Fitting a nanobody to a YokE-like PH domain

The surface this nanobody covered on its target, a YokE-like PH domain-containing protein, combined the N-terminal loop with a patch of beta strands, where leucine and alanine side chains lay among polar and charged ones. All structures and binding effects here were model predictions, and experiments might show something different.

Target sequence: MAEPEFSARGVRIERWPRSLTRAGQVLIQDGRLALLTSYGRVIDSAPLRAVRTAKPWFAGSGSAVATVNGIRYRLTMGQPGRRPDATALAGRFMDTVSRASHTKT

Starting nanobody: EVQLVESGGGLVQPGGSLTLSCAASGSWFLVINMAWYRQAPGKKRELVAGIFFFGKTEYMDSVKGRFTISRDNAKNSVYLQMNSLRAEDTAVYYCAALALISNPIRHYWGQGTLVTVSS

Co-folded model of the target and the binder:
């Protein structure tokens, strides 16, 4: 079986104004994104073609913004002092989504 | 830790049917790909069927149209419906899981269940 294109646990998933998952999970597999609770329940999912990402202009490193089914989520992979790879994880997430969205259009 | 428990193996005549079941336990198994492998005596273990977290399926060519893999995420279980069984399907069948949210990515195996297809 193939490994996923991206996976991370311990991701803080915020949906403004009131939703917060403190230790969520992010999975990209077979061209689809899933945002999940710590128990693996799907919070939201969509094909990567329908997902937009951006680097938050006021957020610290290790964060990304993802728009999934018209809903904006802030994904915090960790703080660099607590999770040294957080910046790289956020970058790999955004790159993975960007590559799928820009496939030879 | 993920543990996998298979059931449903047995003796069946050619053309018969069996359903294999595999239950996964443990907090990490919820975000997994699952598969059935088989190993006949003197042969390499081979992928029979797989089902991805999002539900996409794959099958080895010789079982397409005869075998169906499915999963019940609420029960963390995977099933293999085997129809039109042939003597060459005789093997030990293993449930396998790939934990998608782990570092490193981990693979888990059950103990196996014997399927014998014989007149």
């Amino acid at each position: 079986m193939a490994e996923p294109e991206f996976s991370a646990r311990g991701v803080r998933i915020e949906r403004w104004p009131r939703s917060l998952t403190r230790a969520g999970q992010v999975l990209i597999q077979d061209g689809r994104l899933a945002l999940l609770t710590s128990y693996g329940r799907v919070i939201d999912s969509a094909p990567l073609r329908a997902v937009r990402t951006a680097k938050p202009w006021f957020a610290g490193s290790g964060s990304a913004v993802a728009t999934v089914n018209g809903i904006r989520y802030r994904l915090t992979m960790g703080q660099p002092g607590r999770r040294p790879d957080a910046t790289a994880l956020a970058g790999r997430f955004m790159d993975t989504v960007s590559r799928a969205s820009h496939t030879k259009t | 830790e993920v543990q996998l428990v298979e059931s449903g193996g047995g003796l069946v005549q050619p053309g018969g049917s069996l359903t294999l079941s595999c239950a996964a336990s443990g907090s990490w198994f919820l975000v997994i790909n699952m598969a059935w492998y088989r190993q006949a005596p003197g042969k390499k273990r081979e992928l029979v069927a797989g089902i991805f977290f999002f539900g996409k399926t794959e099958y080895m060519d010789s079982v397409k149209g005869r075998f169906t893999i499915s999963r019940d995420n609420a029960k963390n279980s995977v099933y293999l419906q085997m129809n039109s069984l042939r003597a060459e399907d005789t093997a030990v069948y293993y449930c396998a899981a790939l934990a998608l949210i782990s570092n490193p990515i981990r693979h888990y195996w059950g103990q196996g269940t014997l399927v014998t297809v014989s007149s």

Residues are numbered sequentially along each chain, not by an antibody scheme. In the starting design, Asn33 of the binder's CDR1 loop met target Met1 and Gln29. In CDR2, Phe52, Phe53 and Phe54 spread from target Met1 across the strands, while Lys56 paired with target Asp30. CDR3 lay against target Glu3, Pro4 and nearby strand residues.

1. The predicted effect of N33L, in CDR1, on binding was about neutral. Leucine still touched target Met1 but could not make asparagine's hydrogen bond to target Gln29. The pose shifted, bringing binder Leu30 against target Leu36 and breaking the salt bridge to target Asp30, among other changes. Gains and losses may have cancelled, and Asn33 stayed.

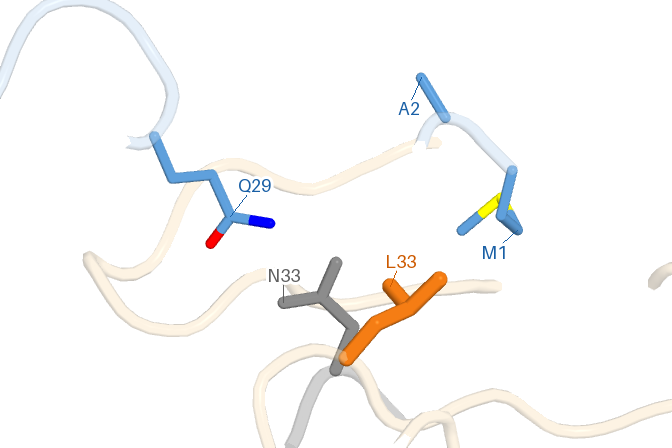
N33L beside target Met1, Ala2 and Gln29, with the old side chain gray, the new one orange and target residues blue. These views use one predicted model apiece and draw its polar contacts as dashes; the description keeps to bonds found in a majority of the models.

2. With F54E, in CDR2, the candidate was expected to bind less well than the starting design. Phenylalanine had rested against target Gln29, Arg32 and Ala34, whereas the glutamate variant could not be placed reliably. A possible charge pairing with Arg32 apparently did not make up for the ring.

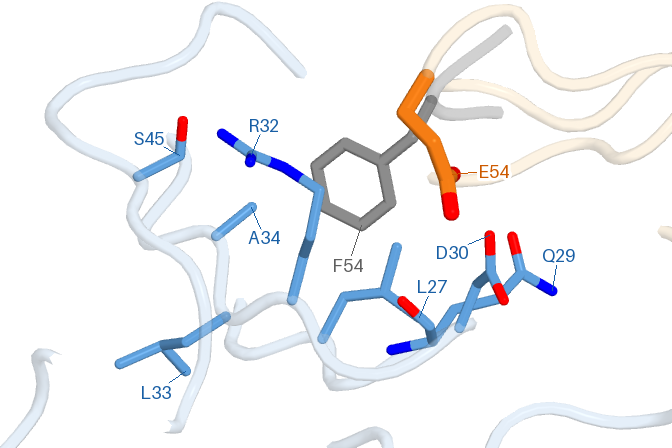
F54E laid onto the earlier pose, near target Gln29, Arg32 and Ala34.

3. The modelled outcome of F54D was a loss of binding. Aspartate put the same charge on a shorter side chain, and again no dependable pose emerged. Neither acid seemed suited to covering the small nonpolar side chain of target Ala34.

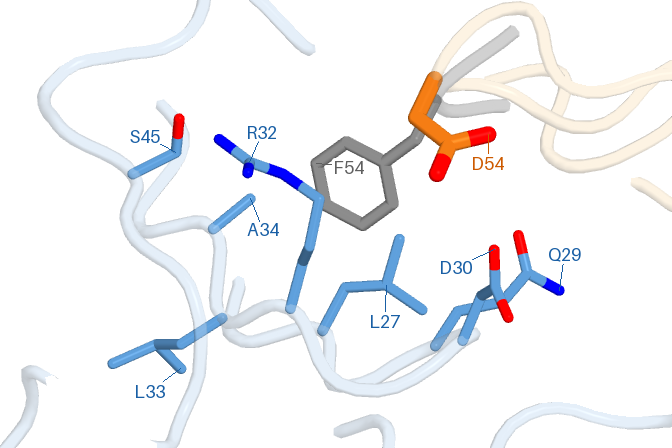
F54D overlaid on the earlier pose, with target Gln29, Arg32 and Ala34.

4. N33D had an unfavorable predicted effect on binding, and left the binder's placement uncertain. Aspartate is close to asparagine in shape, but it is charged and its side chain cannot donate a hydrogen bond. Either difference could have mattered beside target Met1 and Gln29.

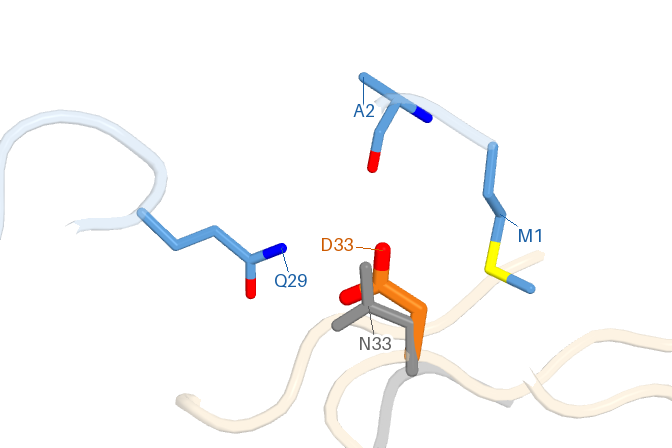
N33D set onto the earlier pose, beside target Met1, Ala2 and Gln29.

5. Given L100V, in CDR3, the candidate was expected to bind about as well as the starting design. Valine kept the packing against target Pro4 and Leu27 and the backbone hydrogen bond to target Ser7. Elsewhere, binder Phe53 reached target Val42 while binder Leu98 left target Glu3. The shorter side chain seemed adequate in this pose but was not carried forward.

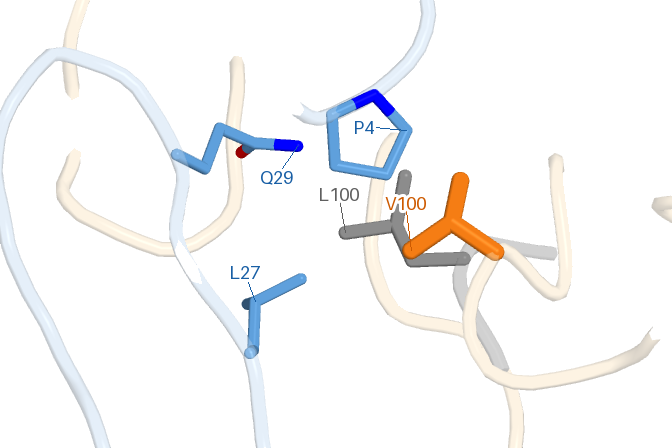
L100V with target Pro4, Leu27 and Gln29.

6. L100F brought essentially no change in computed binding. The ring lay along target Ser7, Ala8, Arg9 and Gln25, away from leucine's partners Pro4 and Leu27. Among other rearrangements, binder Ile101 lost its hold on Arg9 and Gln25, so the ring may largely have taken over its neighbor's role. Leu100 stayed.

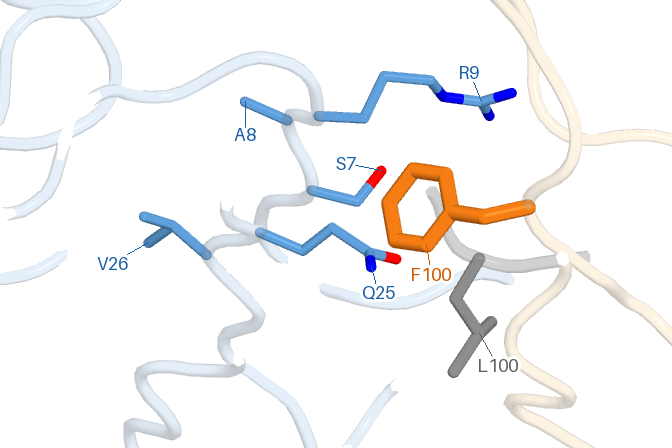
L100F near target Ser7, Ala8, Arg9 and Gln25, with the old binder laid onto the new pose.

7. The predicted effect of F53Y, in CDR2, was unfavorable. Phe53 had sat against target Leu27 and Leu36, with a backbone hydrogen bond to target Gln29, and the tyrosine variant had no trustworthy pose. Its added hydroxyl was plausibly costly to bury on such a greasy patch.

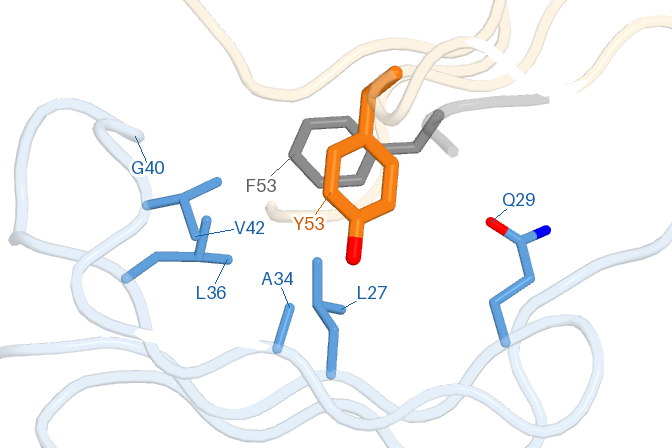
F53Y among target Leu27, Gln29, Leu36 and Val42.

8. With L100Y, the candidate was expected to fall short of the starting design in binding. Leucine's contacts with target Pro4, Ser7 and Leu27 gave way to an uncertain pose. Since phenylalanine had been tolerated here, the hydroxyl was a likelier cause than the ring.

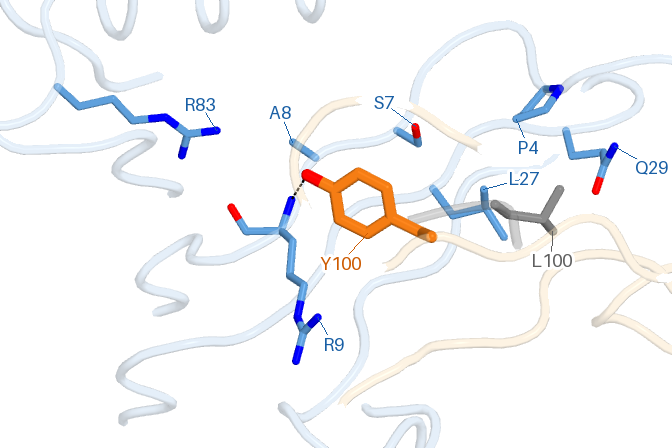
L100Y near target Pro4, Ser7, Arg9 and Leu27.

9. The outcome of I101V, in CDR3, was a large improvement in predicted binding. Isoleucine had leaned on target Arg9, Gln25 and Leu27, while valine made a backbone hydrogen bond to Arg9 instead. In CDR1, Trp28 gained its own backbone hydrogen bond to Arg9, and Leu30 and Ile32 met target Gln25 and Pro4, respectively. Trimming the side chain may have let the loops settle better, even though binder Lys56 lost its salt bridge and binder Leu100 its contacts with target Pro4 and Ser7. This became the best design so far.

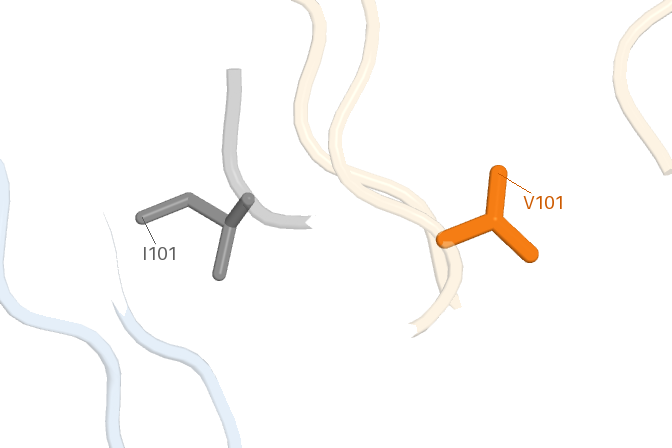
I101V, with the old binder laid onto the new pose and no target residue close enough to draw.

10. F54Y, made with Val101 in place, had a strongly unfavorable effect on modelled binding. Phe54 had been covering target Arg32 and Ala34, and with tyrosine the complex could not be modelled convincingly. The hydroxyl may have lacked room or a partner.

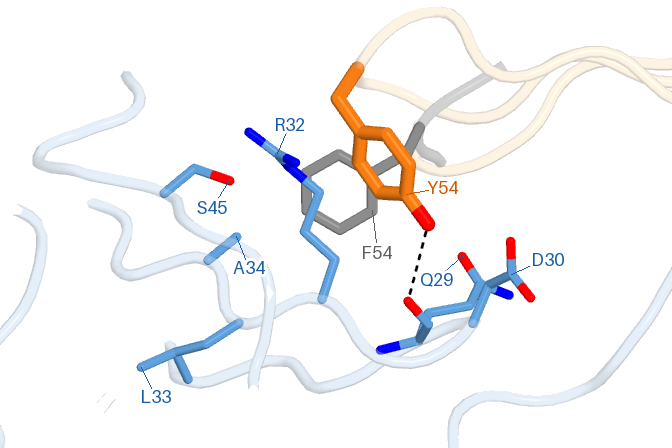
F54Y beside target Arg32, Ala34 and Ser45.

11. Given F54L, the candidate was expected to bind far less well than the best design so far. Leucine held on to target Arg32 but missed Ala34, and binder Leu100 left target Ala8. New contacts elsewhere, including a restored salt bridge to target Asp30, did not compensate. Position 54 seemed to need phenylalanine's broad, flat shape as well as its nonpolar character.

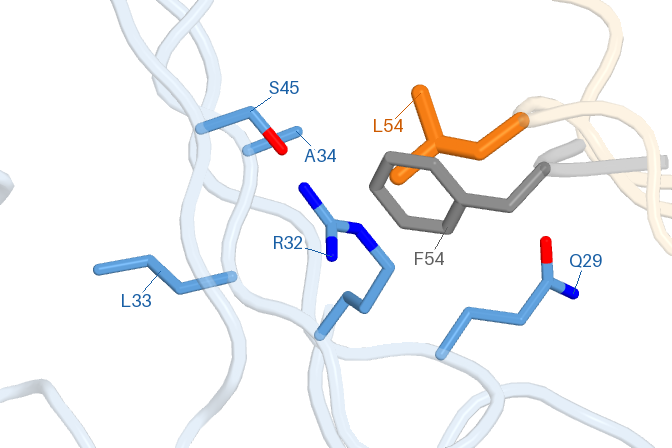
F54L with target Gln29, Arg32 and Ala34.

12. K56Y, in CDR2, led to a large loss of computed binding. Lysine had lain against target Asp30, and the tyrosine variant found no reliable placement. Even without a salt bridge, a flexible positive side chain probably suited that acidic loop better than a neutral ring.

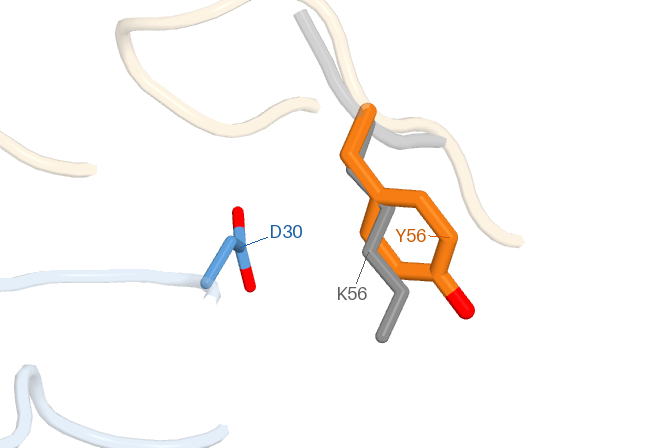
K56Y laid onto the earlier pose, next to target Asp30.

13. The predicted effect of L100E on binding was unfavorable. Where leucine had touched target Ala8 and Arg9, glutamate kept the Arg9 contact and added a hydrogen bond to target Ser7 and a backbone one to Arg9. Binder Ile105, however, lost target Glu3. The new bonds may not have repaid the cost of stripping water from a charged group.

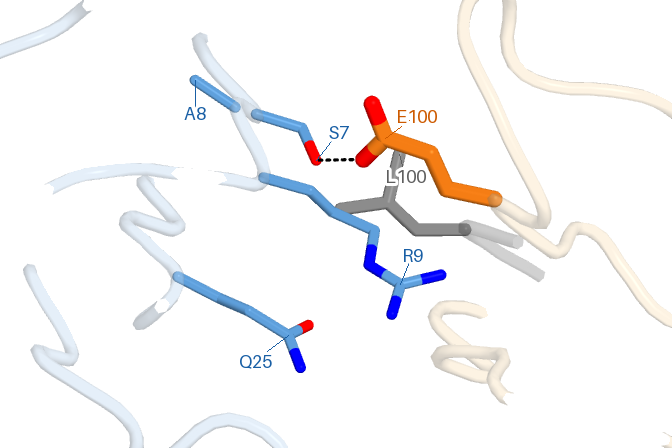
L100E beside target Ser7, Ala8 and Arg9.

14. With I105N, in CDR3, the candidate was expected to surpass the best design so far in binding. Isoleucine had rested on target Glu3 and Pro4, whereas asparagine formed hydrogen bonds to target Glu3 and Ser7. An amide appeared to match this polar spot better than a hydrocarbon, and Asn105 was carried forward with Val101.

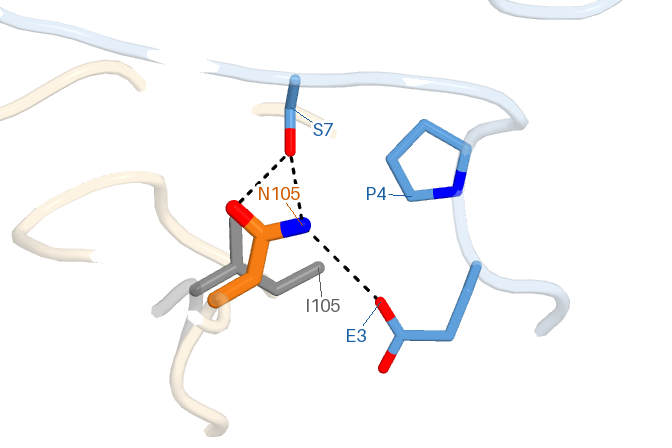
I105N with target Glu3, Pro4 and Ser7.

15. The modelled outcome of I32L, in CDR1, was a steep drop in binding. Isoleucine had fitted against target Pro4 and Leu27, but leucine yielded no credible pose. The two are isomers, which suggested that the position of the branch mattered, either for that fit or for the loop's shape.

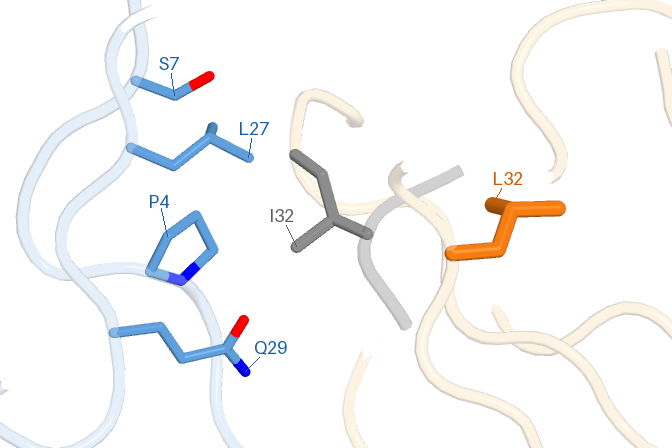
I32L near target Pro4, Ser7, Leu27 and Gln29.

16. L100R had a strongly unfavorable predicted effect on binding. Leucine had by then been lying along target Ser7, Ala8 and Arg9, and arginine left the pose in doubt. Its length, or repulsion from target Arg9, could have been responsible.

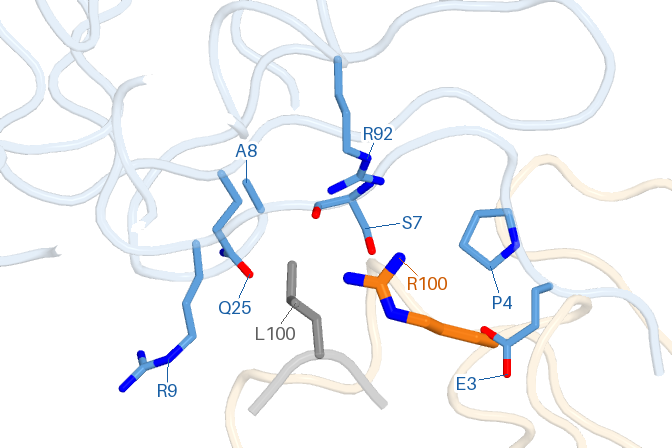
L100R overlaid on the earlier pose, near target Ser7, Ala8 and Arg9.

17. Given L100V, this time alongside Val101 and Asn105, the candidate was expected to bind less well than the best design so far. Valine reached only target Arg9, giving up Ser7 and Ala8. The same substitution had been neutral when this position faced target Pro4 and Leu27, so leucine's extra reach probably mattered more in its new setting.

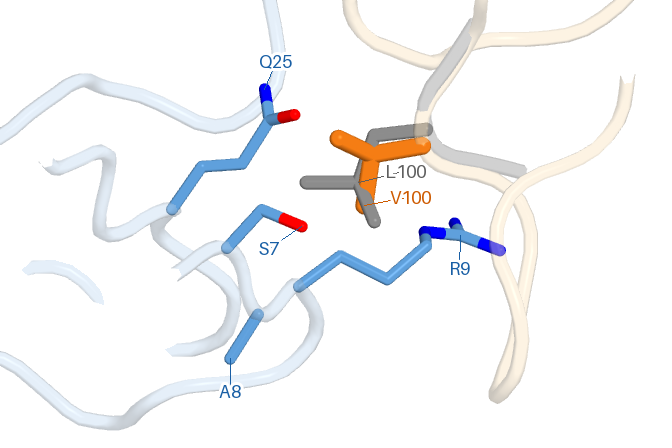
L100V beside target Ser7, Ala8, Arg9 and Gln25.

18. The outcome of K56R was an improvement in predicted binding. Arginine kept lysine's contact with target Asp30 and added a salt bridge to it. Its longer reach and flat guanidinium group likely made the carboxylate easier to engage, and the substitution was kept.

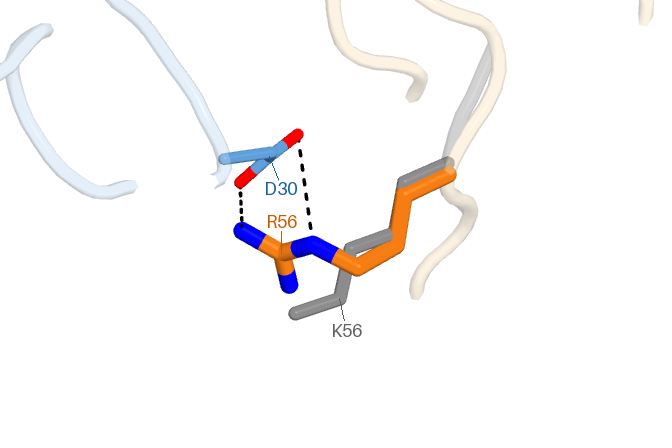
K56R next to target Asp30.

The best design overall carried I101V, I105N and K56R. It was predicted to bind far better than the start, and its interface was modelled with confidence.

Final nanobody: EVQLVESGGGLVQPGGSLTLSCAASGSWFLVINMAWYRQAPGKKRELVAGIFFFGRTEYMDSVKGRFTISRDNAKNSVYLQMNSLRAEDTAVYYCAALALVSNPNRHYWGQGTLVTVSS

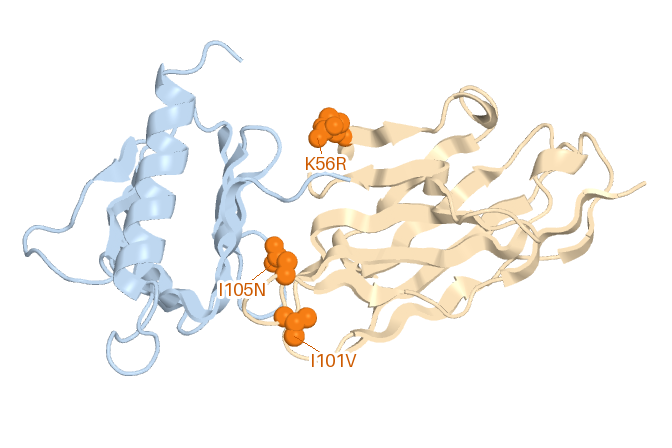
The final complex, with the target pale blue, the binder pale orange and the side chains changed by K56R, I101V and I105N as orange spheres.

Against this target, the predictions favored a closely fitted nonpolar center. Binder Phe53 covered target Leu27 and Leu36, binder Phe54 covered target Arg32 and Ala34, and binder Ile32 met target Pro4 and Leu27. Every replacement tried at these positions fared worse, even an added hydroxyl or a moved branch. Binder Trp28, Leu30, Phe52 and Leu98 extended the packing but were never varied.

Around that center, the predictions favored matched polar partners: arginine at binder position 56 for target Asp30, asparagine at 105 for target Glu3 and Ser7, and a neutral residue at 33, where asparagine bonded to target Gln29 and the backbone of Ala2. Along the target strand from Ser7 to Arg9, they preferred a compact valine at binder position 101, making a backbone hydrogen bond, together with leucine at 100.

The choices they disfavored were acids at binder positions 33 and 54, either charge at 100, and tyrosine at 53, 54, 56 or 100. Extra hydrogen bonds did not guarantee better predicted binding, and a substitution tolerated in one pose could cost something once the loops had moved.